# Designing an antibody Fv against a DUF1918 domain-containing protein

How can antibody loops grip a surface of strands and turns where charged, polar and greasy side chains lie side by side? Each polar group they bury loses its water and needs a new partner. That is the problem posed by this DUF1918 domain-containing protein from Actinomycetota.

Target sequence: MLNNGIGAQPYAPEPMPKGTRVRVRNTLGSWAGGFEIVGVDHTGYRLRRVSDGVVLPMPIVATEVRKS

Starting Fv: VH: EVQLVESGGGLVQPGGSLRLSCAASGFSISEFVMHWVRQSPGKGLEWVARINPRAGNIRYADSVKGRFTISADTSKNTAYLQMNSLRAEDTAIYYCSRTLDLFDPYLAYWGQGTLVTVSS VL: DIQMTQSPILLSASVGDRVTITCRASQDVDTQLAWYQQRTNGSPRLLIYSASTLQSGVPSRFSGSRSGTDFTLTISSLQPEDIADYYCQQADSPNYTFGAGTKVEIK

Backbone model:
Amino acid sequence: MLNNGIGAQPYAPEPMPKGTRVRVRNTLGSWAGGFEIVGVDHTGYRLRRVSDGVVLPMPIVATEVRKS
Amino acid sequence: EVQLVESGGGLVQPGGSLRLSCAASGFSISEFVMHWVRQSPGKGLEWVARINPRAGNIRYADSVKGRFTISADTSKNTAYLQMNSLRAEDTAIYYCSRTLDLFDPYLAYWGQGTLVTVSS
Amino acid sequence: DIQMTQSPILLSASVGDRVTITCRASQDVDTQLAWYQQRTNGSPRLLIYSASTLQSGVPSRFSGSRSGTDFTLTISSLQPEDIADYYCQQADSPNYTFGAGTKVEIK
């Protein structure tokens, strides 16, 4: 069986590329906009708020990030 | 409770200098972006500068670049605005402000303001 | 810089009236818009952020909405304590910009 032989990754969408403008789900369940992706790994996206340059201190899991 | 208290305003001649202070309490300025915003009858509210003390990121409005310097002393929990080469159009009430939270950059907390008058 | 065009400049209304203030951005700012209230001799007070989210402690008669680059602040039933200047502000670009303001008064 070659590498994982397990089905494709049809359920793991392609990561959004660096520079993509996104919204992040805040602690109230609302979407906070004005972010861009500055990094991505298997744990999530590294995000920077464009208006003031703040980089969030932790990666954000993909389910809490959506394209603006 | 969050409080911001500006000081250092006054009357100064064109070309002069002033240093404004923004003493913060109820939070650590190292955890938030701090802003200066000014208000004048001619131009209304105008954003001036911001600093992220943790990361060291600084930005200025074009109208003040090269003349104003924003800084922060986290040990005193105080932000500063050094204003040099002052002009009449810099006459305004100067407010310091803090952002709402980690995700939202809106100016949720404001001091009472300090008046700067630049006049011959 | 993104220009924020606010109207009307002056709004006279009676207590109990529904009042509407508008703000147009010169380009798309998504939902990155705030509304501030400033009473005479007071500092600005955040009312609405992210175009429509009510800040804690702000009465529910205040609301915000967006249609494209047009933003609206509504006071459903004007109260005497709502006499103030109102400003919109975009926070989508690094150079924050404010509208010129709307003075609200009771006639």
């Amino acid at each position: 069986m070659l590498n994982n032989g397990i089905g494709a990754q049809p359920y793991a969408p392609e990561p959004m590329p660096k520079g993509t403008r996104v919204r992040v789900r805040n602690t109230l369940g609302s979407w906070a906009g004005g972010f861009e992706i500055v990094g991505v790994d298997h744990t999530g996206y590294r995000l920077r708020r464009v208006s003031d340059g703040v980089v969030l201190p932790m990666p954000i899991v993909a389910t809490e990030v959506r394209k603006s | 409770e969050v409080q911001l208290v500006e000081s250092g305003g006054g009357l100064v001649q064109p070309g002069g200098s002033l240093r404004l202070s923004c003493a913060a309490s109820g939070f650590s300025i190292s955890e938030f972006v701090m802003h200066w915003v000014r208000q004048s009858p001619g131009k209304g509210l105008e954003w001036v500068a911001r600093i992220n003390p943790r990361a060291g990121n600084i930005r200025y409005a074009d109208s003040v670049k090269g003349r104003f310097t924003i800084s922060a002393d986290t040990s005193k929990n105080t932000a500063y605005l050094q204003m040099n080469s002052l002009r009449a159009e810099d006459t305004a009430i100067y407010y310091c402000s803090r952002t709402l939270d980690l995700f939202d950059p809106y100016l949720a907390y404001w001091g009472q303001g300090t008046l700067v008058t630049v006049s011959s | 810089d993104i220009q924020m065009t606010q109207s009307p400049i002056l709004l006279s209304a009676s207590v109990g009236d529904r009042v509407t203030i508008t703000c147009r951005a010169s380009q798309d700012v998504d939902t990155q818009l705030a509304w501030y209230q400033q009473r005479t001799n007071g500092s600005p007070r955040l009312l609405i952020y992210s175009a429509s989210t009510l800040q804690s402690g702000v009465p529910s008669r205040f609301s915000g909405s967006r249609s494209g680059t047009d933003f609206t602040l509504t006071i459903s039933s004007l109260q005497p304590e709502d006499i103030a200047d109102y400003y919109c502000q975009q926070a989508d670009s690094p150079n924050y910009t404010f509208g010129a303001g709307t003075k609200v008064e009771i006639k």

All structures and outcomes here are computed predictions, not measurements. Binder residues are marked VH or VL, and numbering is sequential along each chain. Each variant is compared with the parent sequence, the best design so far. The starting Fv has no reliably modelled position on the target.

## Variant 1

Q: VH CDR-H3 receives P to G at position 105, where no contacts can be assigned. Which binds more strongly, variant or parent?

A: The parent, by prediction. The variant also lacks a reliable pose. Glycine may loosen a loop that proline restrains.

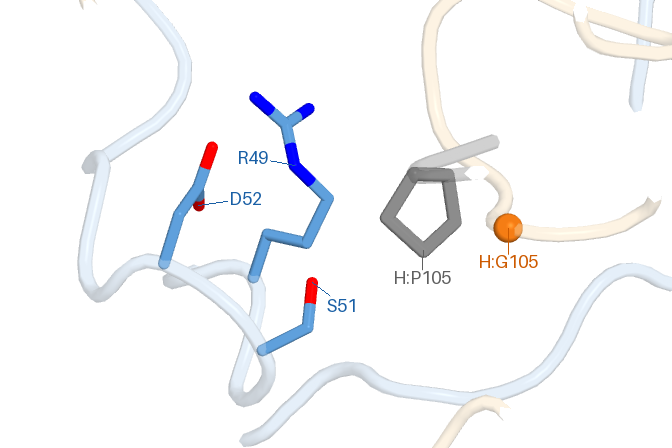
VH P to G at position 105 with target R49, S51 and D52, showing old side chains in gray, new in orange and target residues in blue. Only one of the repeated predictions is pictured each time, with dashes for its possible hydrogen bonds; the text counts only contacts that most of the models share.

## Variant 2

Q: Does L to I at VH position 102, a CDR-H3 residue without known partners, weaken binding?

A: No, predicted binding looks unaffected, and the parent stays. Both side chains are greasy and equal in size, and neither gives a settled complex.

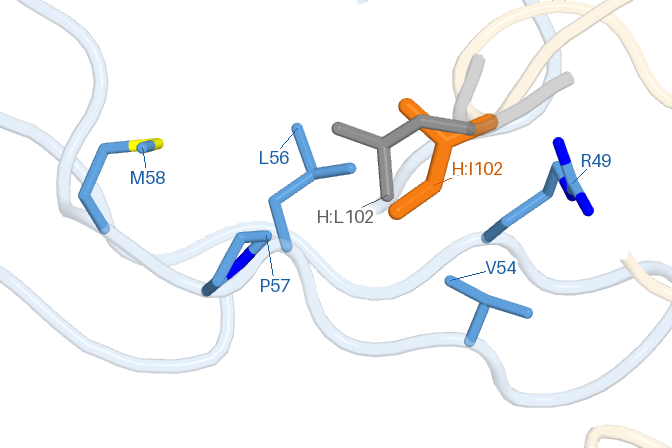
VH L to I at position 102 with target R49, V54, L56 and P57.

## Variant 3

Q: Is the binder improved by P to A at VH position 105, with S to D at position 93 and Y to F at position 96 in VL CDR-L3? None has defined contacts.

A: It appears not; predicted binding worsens. Docking remains uncertain, and the three effects cannot be separated.

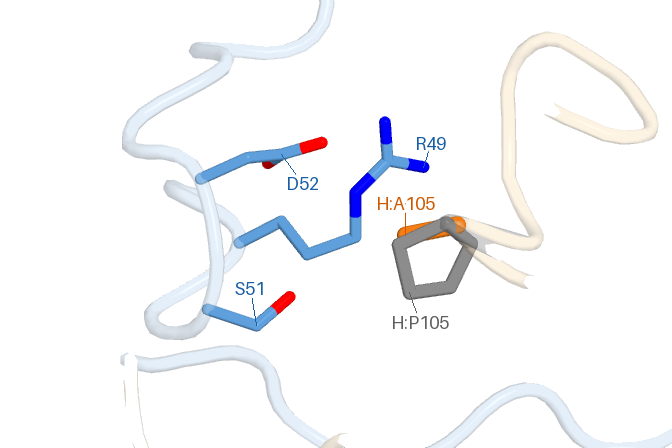
VH P to A at position 105 with target R49, S51 and D52.

## Variant 4

Q: What follows from S to I at VL position 93, whose neighbours on the target are unknown?

A: Decline, as modelled. Isoleucine is bulkier and greasier than serine, but there is no dependable pose to explain the loss.

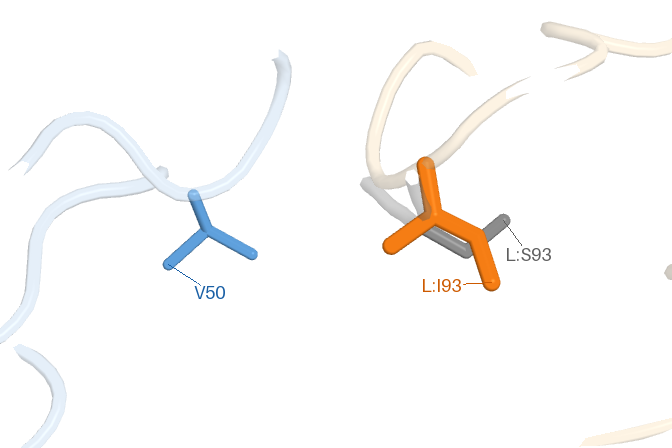
VL S to I at position 93 with target V50.

## Variant 5

Q: VL takes Y to V at framework position 49, D to E at position 92 and S to A at position 93, all without established contacts. Does complementarity improve?

A: No, predicted binding is about unchanged. The Fv still finds no clear placement, and the parent is retained.

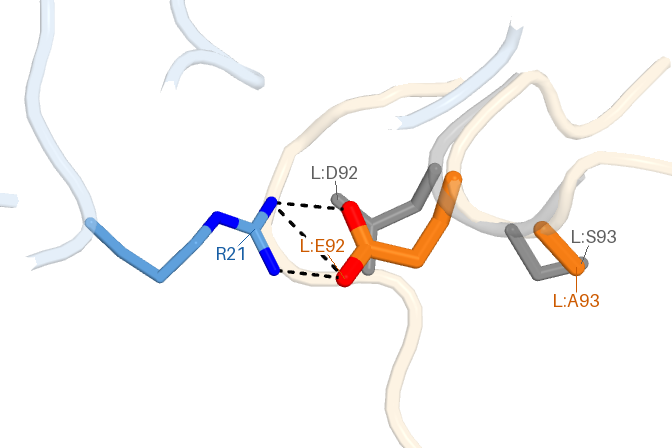
VL D to E at position 92 and S to A at position 93 with target R21.

## Variant 6

Q: Is there any benefit from D to N at position 101 and A to D at position 108 in VH CDR-H3, plus D to F at VL position 92? Their contacts are undetermined.

A: None; the set is a predicted liability. It removes two negative charges and adds another, but the unresolved complex reveals no cause.

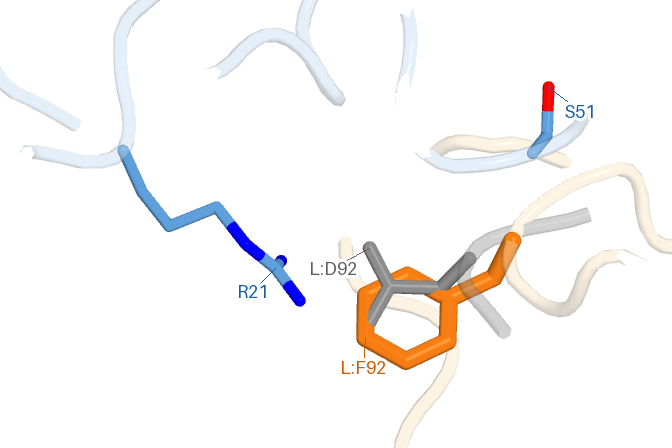
VL D to F at position 92 with target R21 and S51.

## Variant 7

Q: Rank F to G at VH position 103, a CDR-H3 ring with no assigned partner, against the parent. Which is stronger?

A: The parent is predicted to bind more strongly. Losing the ring may remove useful packing surface, though neither pose is trustworthy.

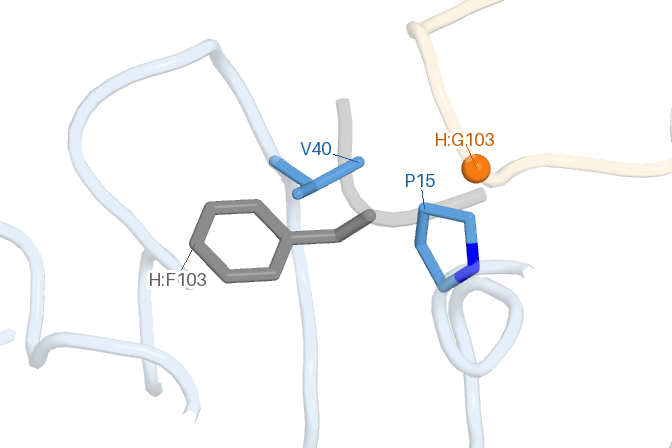
VH F to G at position 103 with target P15 and V40, the old binder laid onto the new pose.

## Variant 8

Q: Does D to Y at VL position 30, a CDR-L1 residue with no identifiable contacts, weaken binding?

A: No, predicted binding is much the same. The tyrosine rests against target R21, as aromatic rings often do with arginine, but this brings no clear gain and VL D30 stays.

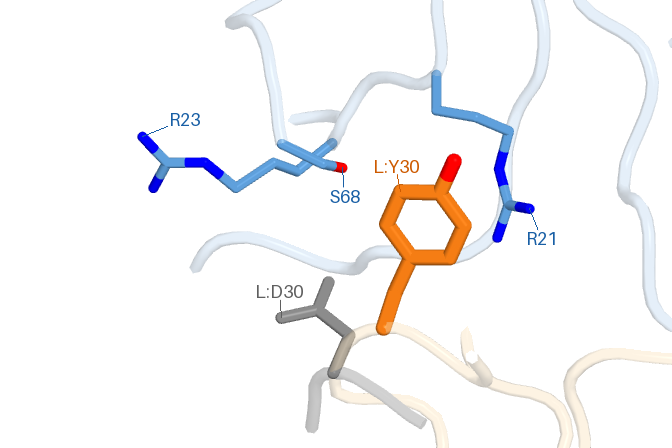
VL D to Y at position 30 with target R21, R23 and S68.

## Variant 9

Q: Is the binder improved by D to L at VH position 104 in CDR-H3, where the aspartate's partners are unknown?

A: It appears not; computed binding worsens. No firm pose emerges, and simply exchanging this charge for a greasy group seems insufficient.

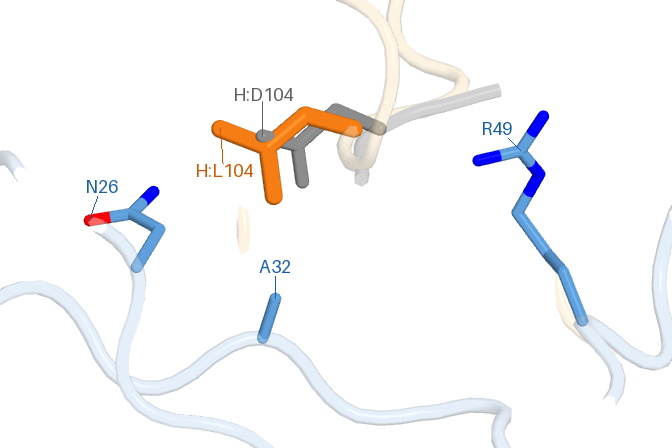
VH D to L at position 104 with target N26, A32 and R49.

## Variant 10

Q: VH takes F to Y at position 103 and D to Y at position 104, while VL CDR-L1 takes T to D at position 31. None has defined contacts beforehand. What is the consequence?

A: Improvement, and the predicted gain is large. This becomes the parent sequence. VH Y103 lies against target V24, N26 and A32. VH Y104 hydrogen-bonds to target N26 and covers A32, while VL D31 forms a salt bridge with target R23.

Tyrosine plausibly suits this mixed patch because it offers both a packing ring and a polar tip, and aspartate complements arginine. No single substitution can be given the credit.

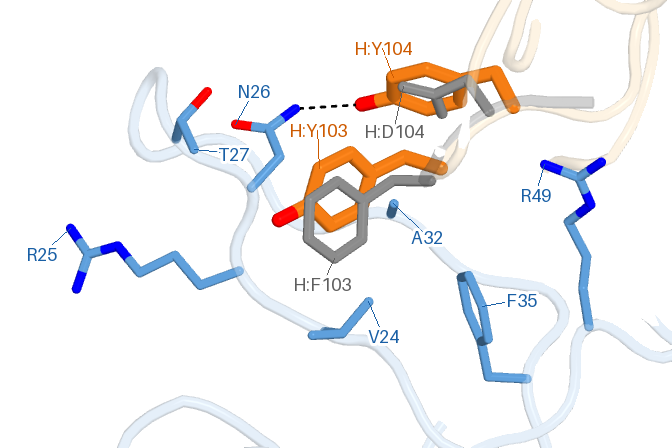
VH F to Y at position 103 and D to Y at position 104 with target V24, N26, A32 and their neighbours.

## Variant 11

Q: VL S93 only grazes target S51. Does S to T at position 93 improve complementarity?

A: No, modelled binding is essentially unchanged, so serine stays. Threonine makes the same marginal contact, and its extra methyl apparently finds little to press against.

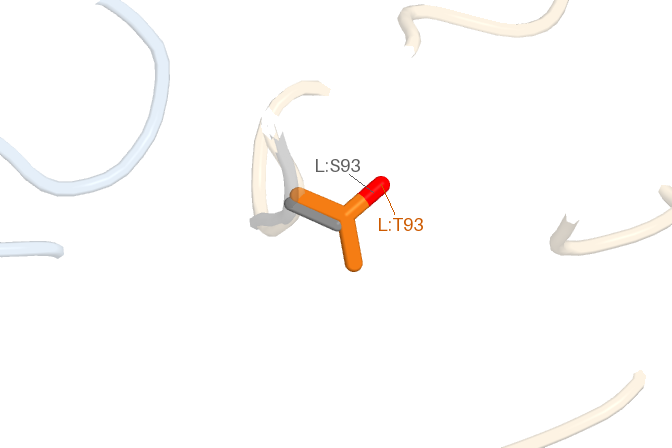
VL S to T at position 93, with no target residue close enough to be drawn.

## Variant 12

Q: VH L102 now sits against target L56 and P57, with a backbone hydrogen bond to target R49. Is there any benefit from L to I at position 102?

A: Yes, a predicted benefit, and this becomes the parent sequence. Isoleucine keeps the hydrogen bond and now touches target V54 and L56. Branching nearer the backbone may fit this hydrophobic pair better. The same substitution was neutral in variant 2, perhaps because the loop had no settled place on the target.

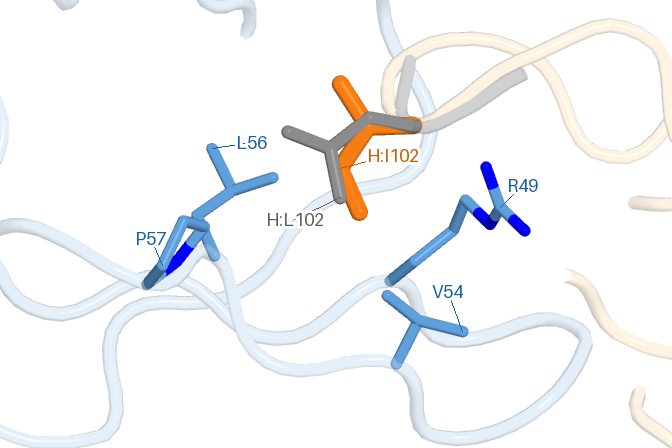
VH L to I at position 102 with target R49, V54, L56 and P57.

## Variant 13

Q: VL Q32, in CDR-L1, leans on target G34. Rank Q to E at position 32 against the parent: which is stronger?

A: The parent, in the prediction. Glutamate keeps the contact and adds a hydrogen bond to the backbone of target G34, so contacts alone do not explain the loss. Shedding water from a charge beside VL D30 and D31 may cost more than the bond repays.

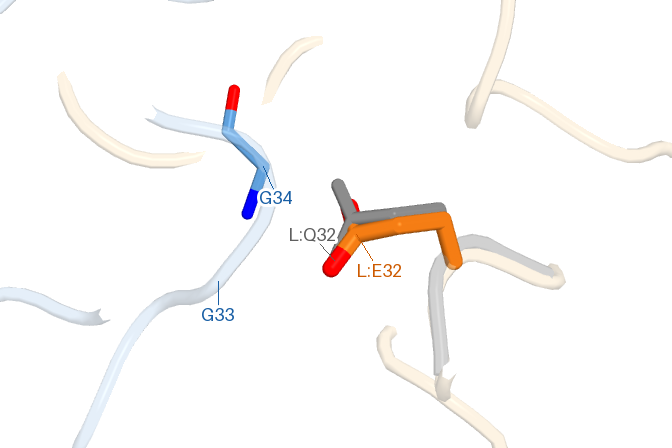
VL Q to E at position 32 with target G33 and G34.

## Variant 14

Q: VH Y103 covers target V24, N26 and A32. Does Y to L at position 103 weaken binding?

A: Yes, it is predicted to. Leucine retains target N26 and A32 but trades V24 for F35. A broad aromatic ring probably fits here better, consistent with the earlier loss on replacing phenylalanine with glycine.

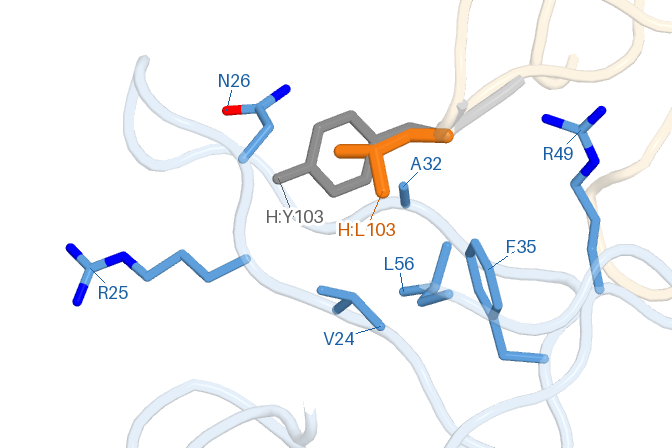
VH Y to L at position 103 with target V24, N26, A32 and F35.

## Variant 15

Q: VH N57, in CDR-H2, makes no lasting contact, VH P105 nestles against target R49 and S51, and VL Q32 meets target G34. Is the binder improved by N to T at VH position 57, P to G at VH position 105 and Q to E at VL position 32?

A: It appears not; predicted binding worsens sharply. VH T57 stays unengaged, and VH G105 merely brushes target R49, S51 and D52. VL E32 touches target G33 and G34, and VL Y96 gains a hydrogen bond to target S51. Lost proline packing and the added charge may both contribute, since each substitution was unfavorable alone in an earlier variant.

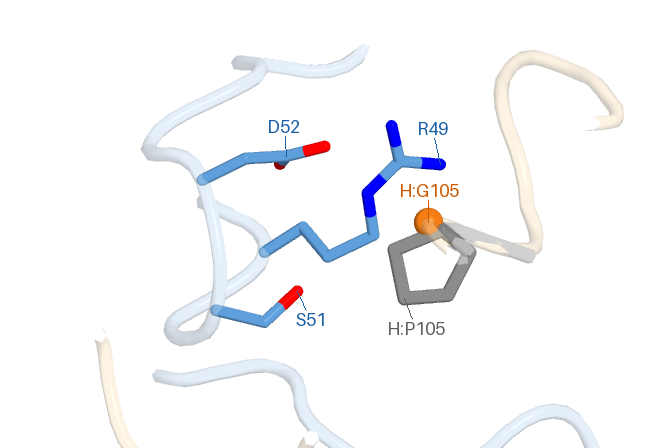
VH P to G at position 105 with target R49, S51 and D52.

## Variant 16

Q: VH Y103 contacts target V24, N26 and A32, while VL D31 and D92 form salt bridges with target R23 and R21, respectively. What follows from Y to T at VH position 103, D to F at VL position 31 and D to A at VL position 92?

A: Decline, and a steep one in the model. The Fv no longer docks convincingly. Removing a ring and two salt bridges together probably leaves too few anchors, though their separate shares are unknown.

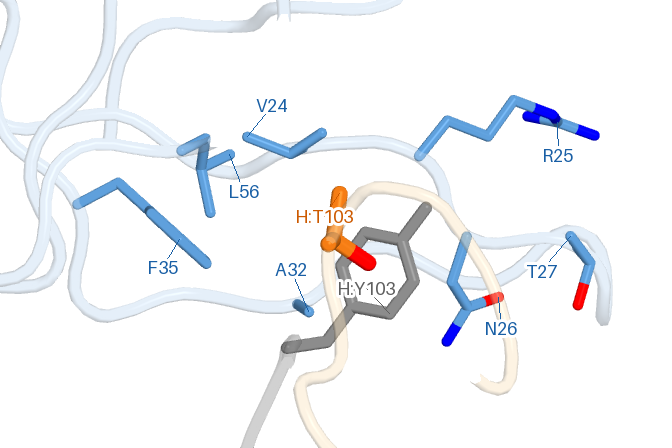
VH Y to T at position 103 with target V24, N26, A32 and their neighbours.

## Variant 17

Q: VH N57 has no persistent partner on the target. Does N to T at position 57 improve complementarity?

A: No, predicted binding is about the same, and asparagine stays. Threonine is equally unengaged, suggesting that this substitution contributed little to the loss in variant 15.

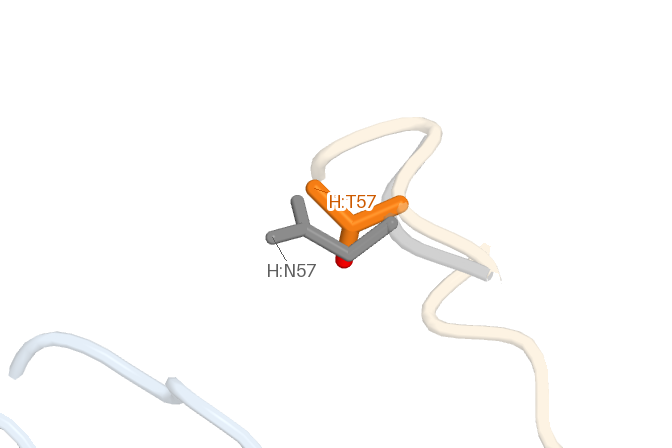
VH N to T at position 57, with no target residue close enough to be drawn.

## The resulting design

The best design is variant 12, carrying VH I102, Y103 and Y104 and VL D31. It is predicted to bind far better than the starting Fv, with moderate confidence in the modelled interface.

Final Fv: VH: EVQLVESGGGLVQPGGSLRLSCAASGFSISEFVMHWVRQSPGKGLEWVARINPRAGNIRYADSVKGRFTISADTSKNTAYLQMNSLRAEDTAIYYCSRTLDIYYPYLAYWGQGTLVTVSS VL: DIQMTQSPILLSASVGDRVTITCRASQDVDDQLAWYQQRTNGSPRLLIYSASTLQSGVPSRFSGSRSGTDFTLTISSLQPEDIADYYCQQADSPNYTFGAGTKVEIK

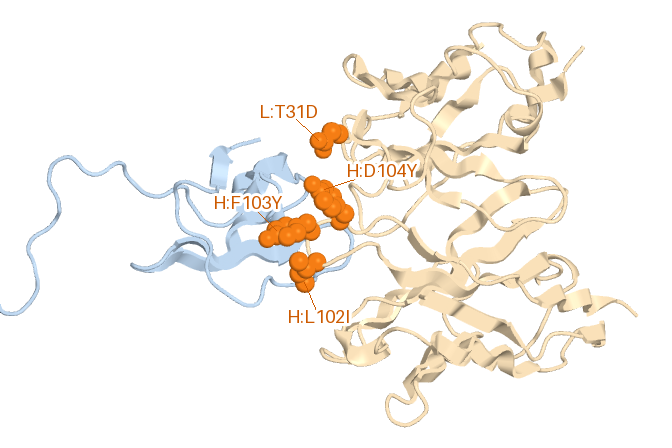
The whole final complex, with the target pale blue, the binder pale orange and side chains that differ from the start as orange spheres.

## What this target wants from a binder

The predictions favor a CDR-H3 that combines packing with hydrogen bonds. An aromatic ring at VH position 103 covers target V24, N26 and A32, while VH Y104 bonds to N26. Isoleucine at VH position 102 suits target V54 and L56, and proline at VH position 105 fits against R49 and S51. VH D101 and I102 both make backbone hydrogen bonds to target R49.

The modelled light chain meets the target's arginines with acidic side chains: VL D30 and D31 pair with target R23, and VL D92 with R21. VL R66 puts a like charge near target R23, a possible drawback that remains untested. VH V33, VH R50 and VL Y96 supply further contacts around target S51 and D52.

The predictions favor neutral glutamine over glutamate at VL position 32, even though glutamate adds a hydrogen bond. They disfavor shrinking VH positions 103 and 105, or stripping the ring and salt bridges together. Threonine at VH position 57 or VL position 93 makes little predicted difference.